Nanobody design against a Ferrimonas DUF1311 protein

The target is a DUF1311 domain-containing protein from Ferrimonas.

Target sequence: MRTLCLCLALLTLPAASEEIRYSGGYDLCAREATRESDLIGCLEIELDRKTERLLYALEQALARLTPPRQAELEALHRQWIDYRDAKCEFLAHRVSGTGGITDSLKCKVEETLDRALELEEIY

Starting nanobody (VHH), numbered sequentially rather than by an antibody scheme: QVQLVESGGGLVQAGDSLRLSCAASGRTSRLLRMGWFRQAPGKERERVASIGPRSGSTDYADSVKGRFTISRDNAKRTLYLQMNTLKPEDTAVYYCAALDDDFRSYWGQGTQVTVSS

Backbone model:
Amino acid sequence: MRTLCLCLALLTLPAASEEIRYSGGYDLCAREATRESDLIGCLEIELDRKTERLLYALEQALARLTPPRQAELEALHRQWIDYRDAKCEFLAHRVSGTGGITDSLKCKVEETLDRALELEEIY
Amino acid sequence: QVQLVESGGGLVQAGDSLRLSCAASGRTSRLLRMGWFRQAPGKERERVASIGPRSGSTDYADSVKGRFTISRDNAKRTLYLQMNTLKPEDTAVYYCAALDDDFRSYWGQGTQVTVSS
């Protein structure tokens, strides 16, 4: 006889298992923001953090590859940059005003984190 | 085209210090992340330390933390590795690497570091 009650209780755990998307530094910065330009600054710093993580992951991946495979990954990464920028610009046009700027930056932060995680898992 | 040239390697005793330098020449492309890698005979190449474009973003292999310090001078396009308290297991060919703002990677020819007991 299987004990179904215990298994179901474990399945109700909160979604806290998701990767933390934004740093504590961003959270503090955003809480203190009084103008949209302050929030834009917070997002730019957060994008810098995610970009450093991405560059580190790319460096690690390239170091493990032969030169022809390095060239392939370099080219693929440039295509990904173009994709990210085009996607995040497209999303910015869904809203008017400076709200589109913050949507674009949030998009870049999240896409950049996702790419870093992908590179970290593969290599 | 960027060319990376290492210098400062040599034969030293355990406990000694060495400073490696890596000069970047060629294209005016901005260099993003730069790093030091090493390869001992019969082993895979491993990362030793790396540094982001803004010199505060450093990372070190666990085996060298507290002993090695990476730094860069962006105006001179030069990367450094200060290696203190050297151990025989630090013996390897040390390579300089860089990633430019078009995401192309560059590697130096390497400099030998040998640490005797």

All structures and outcomes described here are computed predictions that have not been checked by experiment.

The first design carries R104Y in CDR3 and is computed to be unfavorable. Binder R104 lies close to the like-charged target R78, so a neutral ring might seem to offer relief. With tyrosine, however, the nanobody cannot be placed reliably on the target, and the contacts do not explain why. The starting design remains the parent, the best design so far.

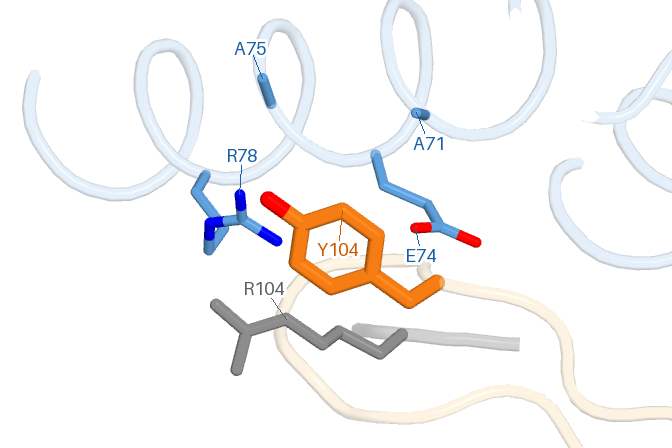
R104Y laid onto the parent's pose, with the old side chain gray, the new one orange, and target A71, E74, A75 and R78 blue. These views use one predicted model apiece and draw its polar contacts as dashes; the discussion ignores those that don't recur across predictions.

With R33Y in CDR1, the nanobody is expected to be a weaker binder than the parent. R33 forms salt bridges with target E52 and E59 and rests against L55 and Y56. Tyrosine cannot supply the positive charge that suits these acidic neighbors, which is probably why no convincing complex emerges.

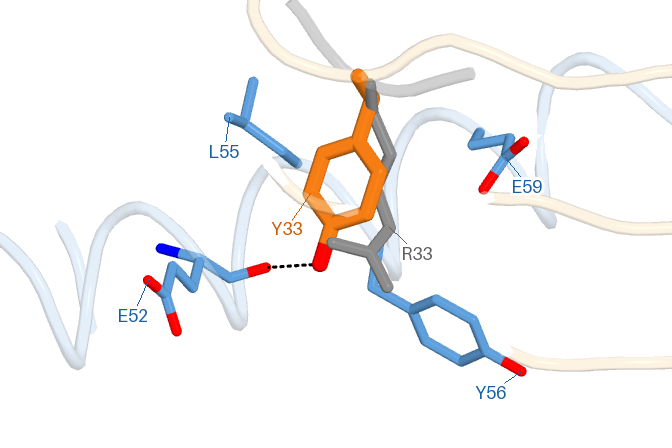
R33Y beside target E52, L55, Y56 and E59.

G35K, also in CDR1, is computed to be unfavorable. G35 only grazes target E59. A lysine could in principle pair with that carboxylate, but the binding mode becomes uncertain, suggesting too little room for a long side chain.

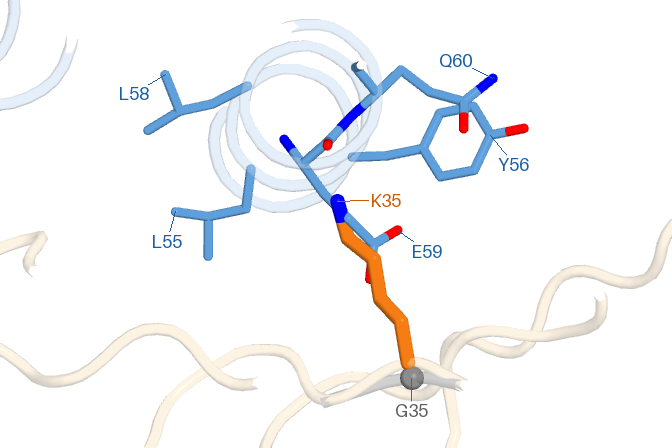
G35K on the parent's pose, with target L55, Y56, L58, E59 and Q60.

The CDR2 edit R54H is expected to give a weaker binder. The parent's arginine makes a salt bridge with target D48, whereas the histidine design has no dependable pose. Shorter and mostly uncharged at neutral pH, histidine is likely a poor partner for the aspartate.

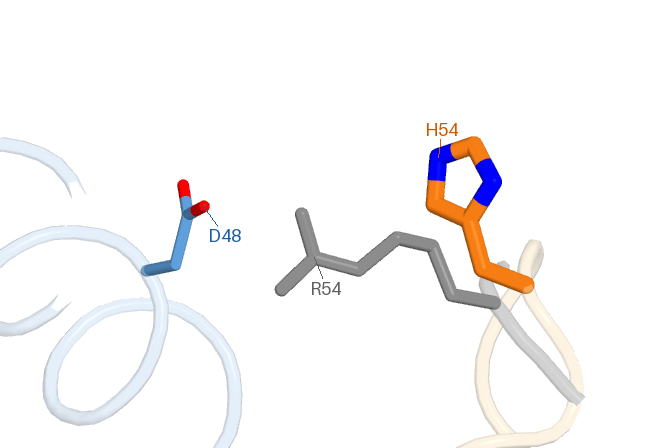
R54H overlaid on the parent's pose near target D48.

S50N, in the same loop, is computed to be unfavorable. The hydroxyl of S50 hydrogen-bonds to target E59. Asparagine can donate hydrogen bonds too, yet the complex is no longer well defined, so the small size of serine may matter as much as its polarity.

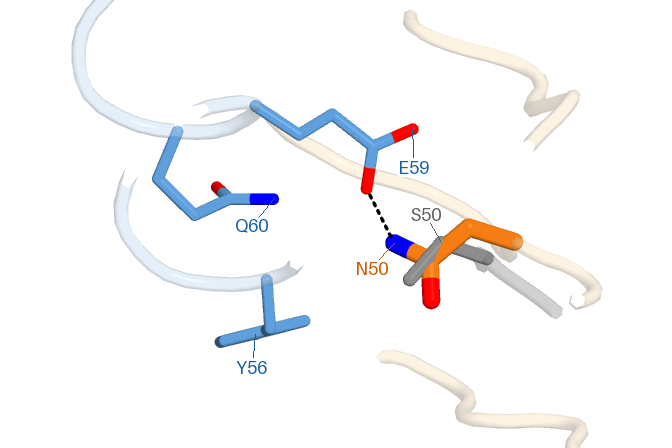
S50N with target Y56, E59 and Q60.

In CDR3, L99I is computed to be about neutral. Leucine sits against target L58, and isoleucine touches E59 and L62 as well. Either hydrophobic shape appears to serve, and the wider contact brings no clear benefit, so the parent keeps L99.

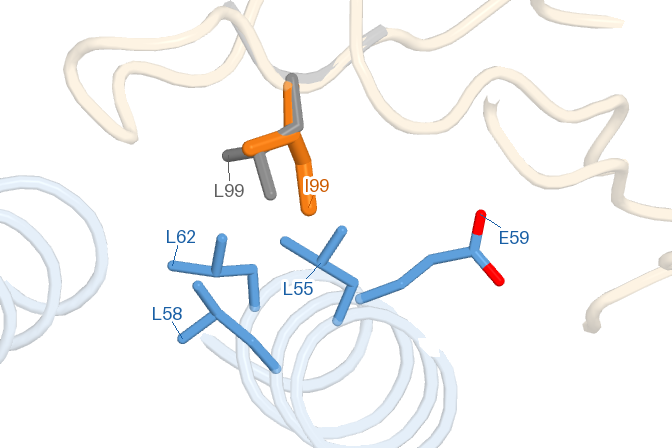
L99I among target L55, L58, E59 and L62.

The S50E design is expected to be a weaker binder. It replaces the hydroxyl that bonds to target E59 with a carboxylate, and its placement on the target is unresolved. Charge repulsion plausibly adds to the crowding suspected with asparagine.

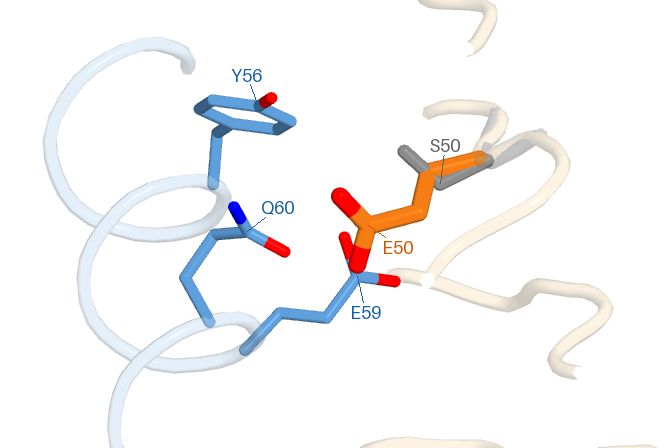
S50E superposed on the parent's pose, with target Y56, E59 and Q60.

F103M in CDR3 is computed to be unfavorable. The phenyl ring nestles among target L55, L58, H77, R78 and I81, a largely hydrophobic patch of helix surface. Methionine yields no trustworthy complex. Although nonpolar, its flexible chain probably fills this space less well than a broad, rigid ring.

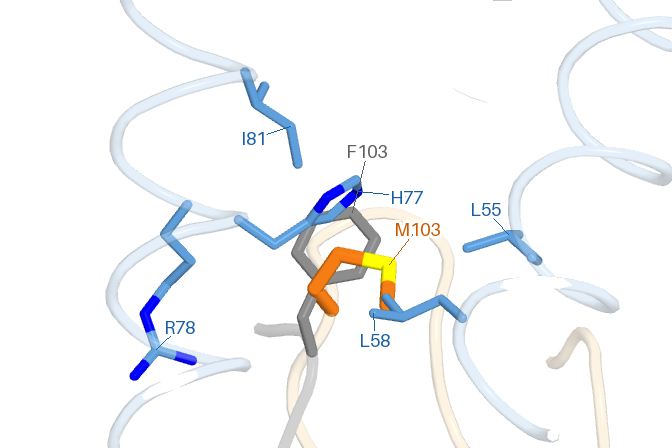
F103M with target L55, L58, H77, R78 and I81.

Further along CDR3, S105H is expected to make a weaker binder. S105 hydrogen-bonds to target E74 through both its backbone and its side chain. The histidine design has no settled pose, perhaps because the ring neither reproduces the hydroxyl's bond nor fits the surrounding space.

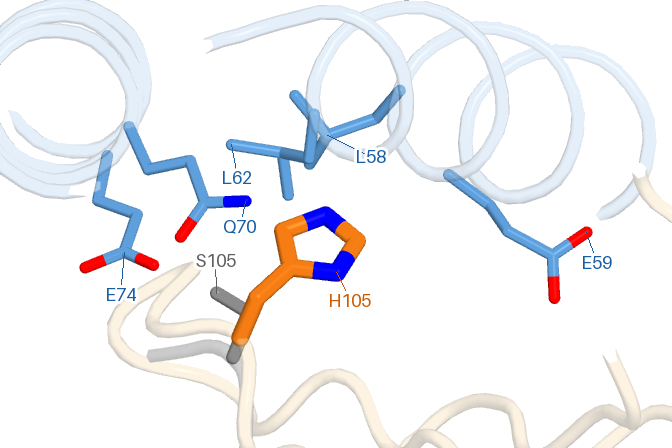
S105H on the parent's pose, near target L58, E59, L62, Q70 and E74.

The edit L99A is computed to be unfavorable. It trims away most of the side chain that meets target L58, and the bound arrangement becomes doubtful. Since isoleucine is tolerated, this position seems to need hydrophobic bulk more than one exact shape.

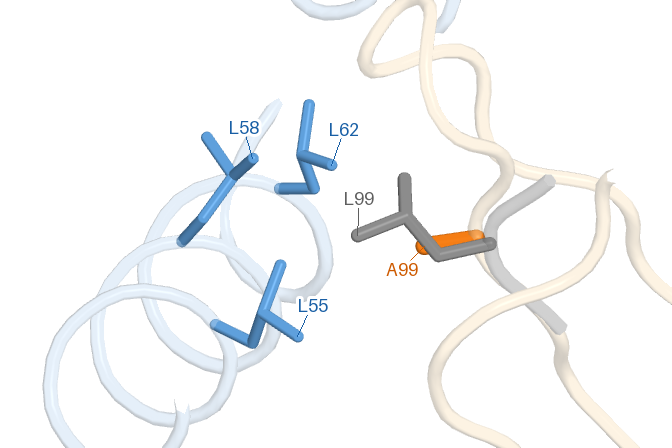
L99A laid onto the parent's pose beside target L55, L58 and L62.

G52S in CDR2 is computed to be favorable. Like the glycine before it, binder S52 only brushes target E52, while framework R47 gains a hydrogen bond to the backbone of target Y56. The benefit may be indirect, with serine restraining a flexible loop. This design becomes the parent.

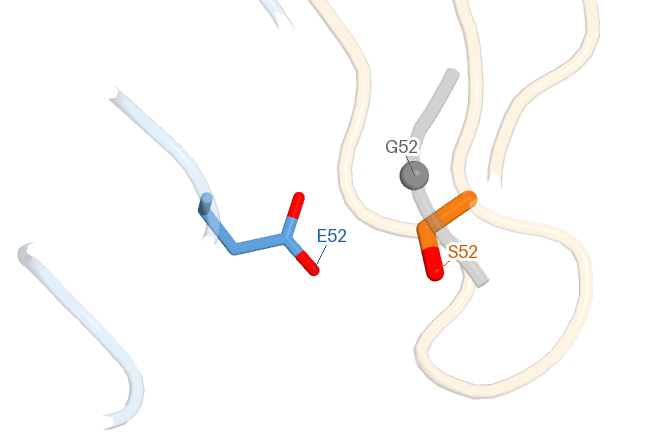
Binder edit G52S next to target E52.

On the G52S parent, S105A is expected to give a much weaker binder. Alanine lacks the hydroxyl that bonds to target E74, and no reliable pose is found. It likely gives up a useful polar contact while being too short to reach anything in exchange.

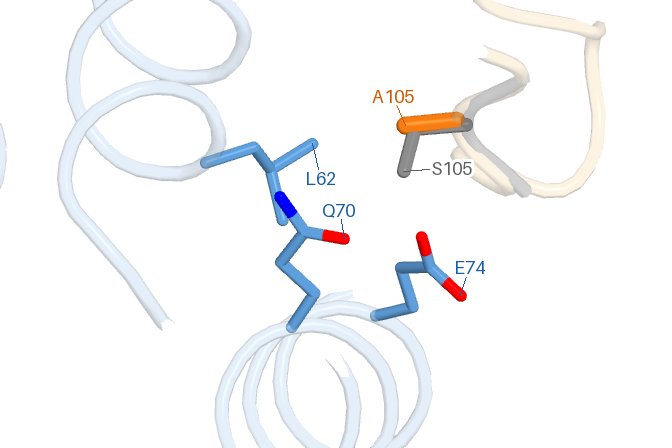
S105A overlaid on the parent's pose, with target L62, Q70 and E74.

S105Q is computed to be strongly unfavorable. Glutamine can form hydrogen bonds, but its amide lies much farther from the backbone than the serine hydroxyl that meets target E74. The complex is poorly defined, possibly because that polar tip would fall near the nonpolar target L62 and A63.

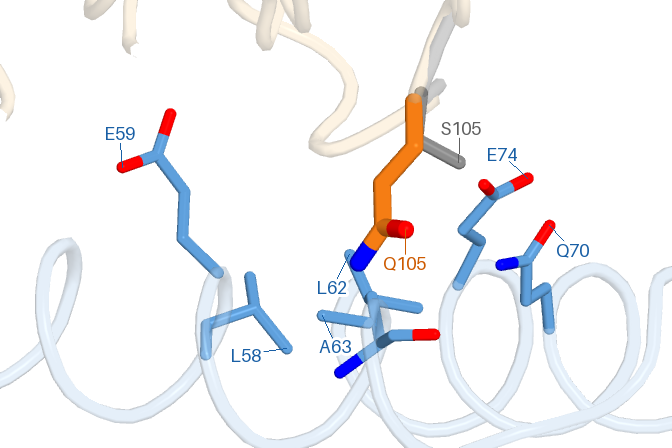
S105Q on the parent's pose, with target L58, E59, L62, A63, Q70 and E74.

With the shorter amide of S105N, the design is expected to be a far weaker binder. Its position on the target is again uncertain. Polarity alone apparently cannot replace the fit of serine against target E74, and the parent keeps S105.

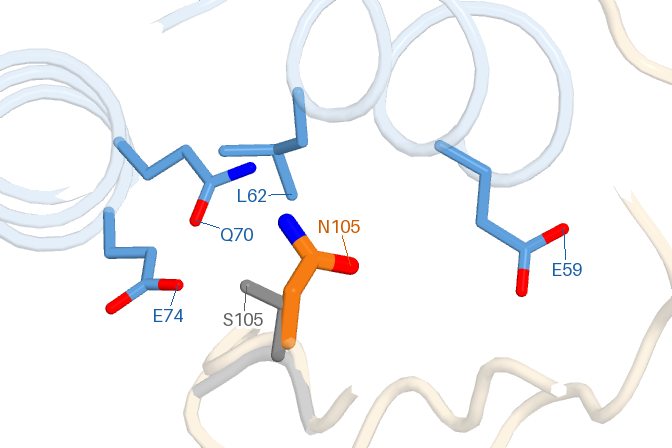
S105N superposed on the parent's pose near target E59, L62, Q70 and E74.

P53T in CDR2 is expected to produce a stronger binder. Neither proline nor threonine makes a lasting contact with the target. Elsewhere, binder R47 gains packing and a hydrogen bond with target Y56, while binder S57 loses its hydrogen bond to that tyrosine. Removing the proline ring may let the loop and its neighbors settle differently. The edit joins G52S in the parent.

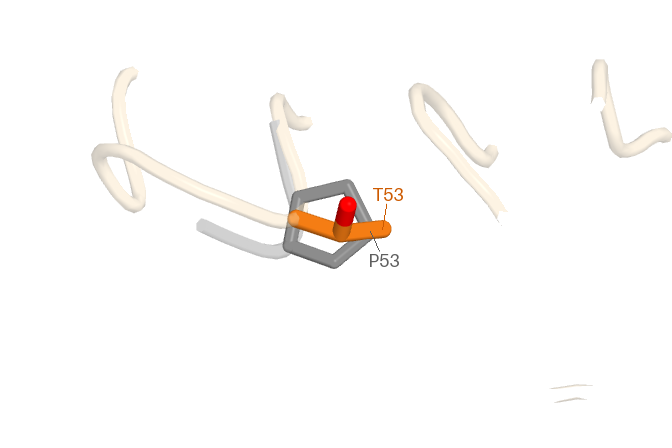
P53T, with no target residue near enough to be drawn.

Back in CDR3, R104N is computed to be strongly unfavorable. Asparagine trades the like-charge pairing with target R78 for a hydrogen bond, which looks helpful, so the contacts do not account for the result. Together with R104Y, it suggests that arginine contributes something that outweighs the repulsion, and R104 stays.

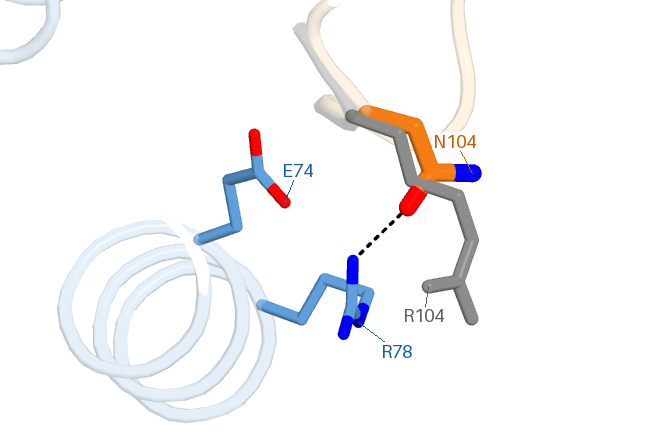
R104N beside target E74 and R78.

The S105M design is computed to be favorable. Methionine loses serine's side-chain hydrogen bond to target E74 but keeps the backbone one, and it now lies against target E59, L62 and A63. A flexible, nonpolar chain can plausibly repay the lost bond through packing, where alanine is too short and histidine and the amides are too polar or the wrong shape. Those edits were made on parents without P53T, so the comparison is imperfect.

The rest of the interface shifts as well. Binder R54 gains packing against target T51 and E52, and binder S55 a hydrogen bond to E52. The binder loses the R33 salt bridge to target E52, the F37 contact with target E59 and the R47 hydrogen bond to target Y56. S105M is carried forward.

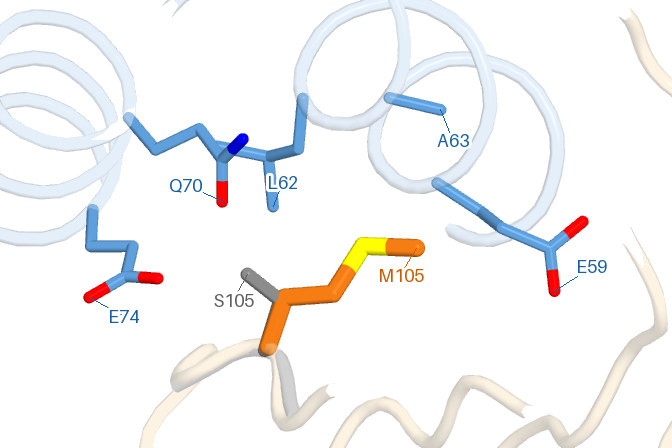
S105M with target E59, L62, A63, Q70 and E74.

R33N in CDR1 is expected to yield a weaker binder than this parent. Asparagine still touches target L55 and E59, but the salt bridge to E59 becomes a hydrogen bond and the contact with Y56 disappears. Binder F37 regains target E59 and binder S57 bonds to target E52, while binder S52 loses the hydrogen bond to E52 that it makes in the parent, and R54 its packing against target T51 and E52. As with R33Y, the likely lesson is that this position needs arginine's charge and reach. The edit is dropped.

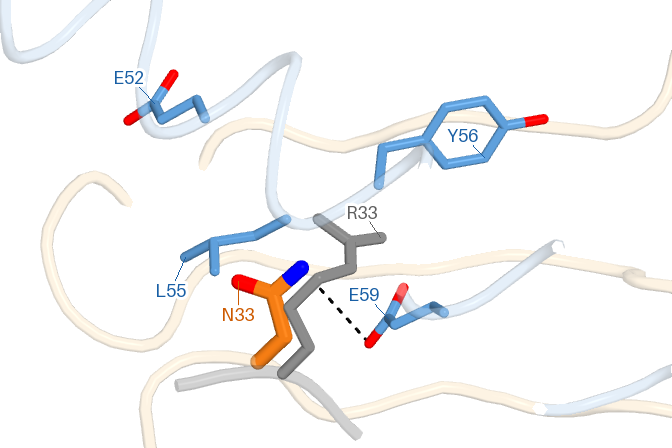
R33N beside target E52, L55, Y56 and E59.

The best design overall combines G52S, P53T and S105M. It is expected to be a much stronger binder than the starting nanobody, and its interface is predicted with confidence.

Final sequence: QVQLVESGGGLVQAGDSLRLSCAASGRTSRLLRMGWFRQAPGKERERVASISTRSGSTDYADSVKGRFTISRDNAKRTLYLQMNTLKPEDTAVYYCAALDDDFRMYWGQGTQVTVSS

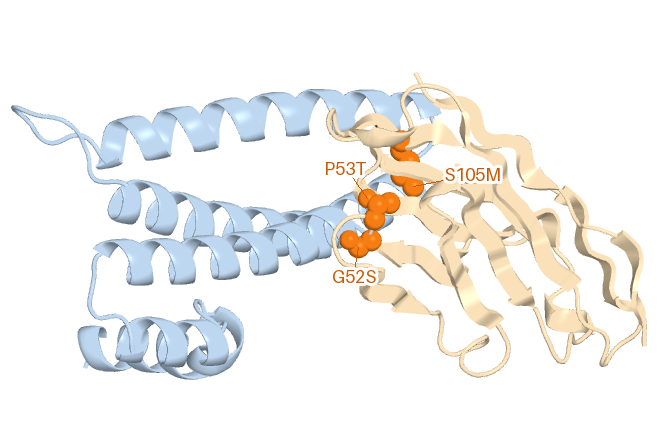
The whole final complex, with the target pale blue, the binder pale orange and the side chains of G52S, P53T and S105M as orange spheres.

The predictions favor a binder that meets the acidic side of this helical site with long cationic side chains and small hydroxyls. Binder R33 pairs with target E59, and R54 with target D48 and E52. Binder S50 hydrogen-bonds to target E59, and S52 and S55 to target E52. Threonine is preferred to proline at binder position 53, though it makes no steady contact.

On the nonpolar side, they favor an aromatic ring at binder F103 against target L55, L58, H77 and I81, leucine or isoleucine at position 99 against target L58, and methionine at 105 reaching target L62 and A63 while its backbone holds E74. The framework contributes too, with F37, R45 and W107 gathered around target A63. Binder L32, D59 and D102 contact target L55, Y56 and R78 respectively, but their importance is untested.

The predictions argue against removing the charge at binder R33 or R54, enlarging G35 or S50, shrinking L99, giving up the ring of F103, or placing alanine, histidine or an amide at 105. They also favor keeping R104, which rests against target E74 in the final complex, despite its apparent charge conflict in earlier designs.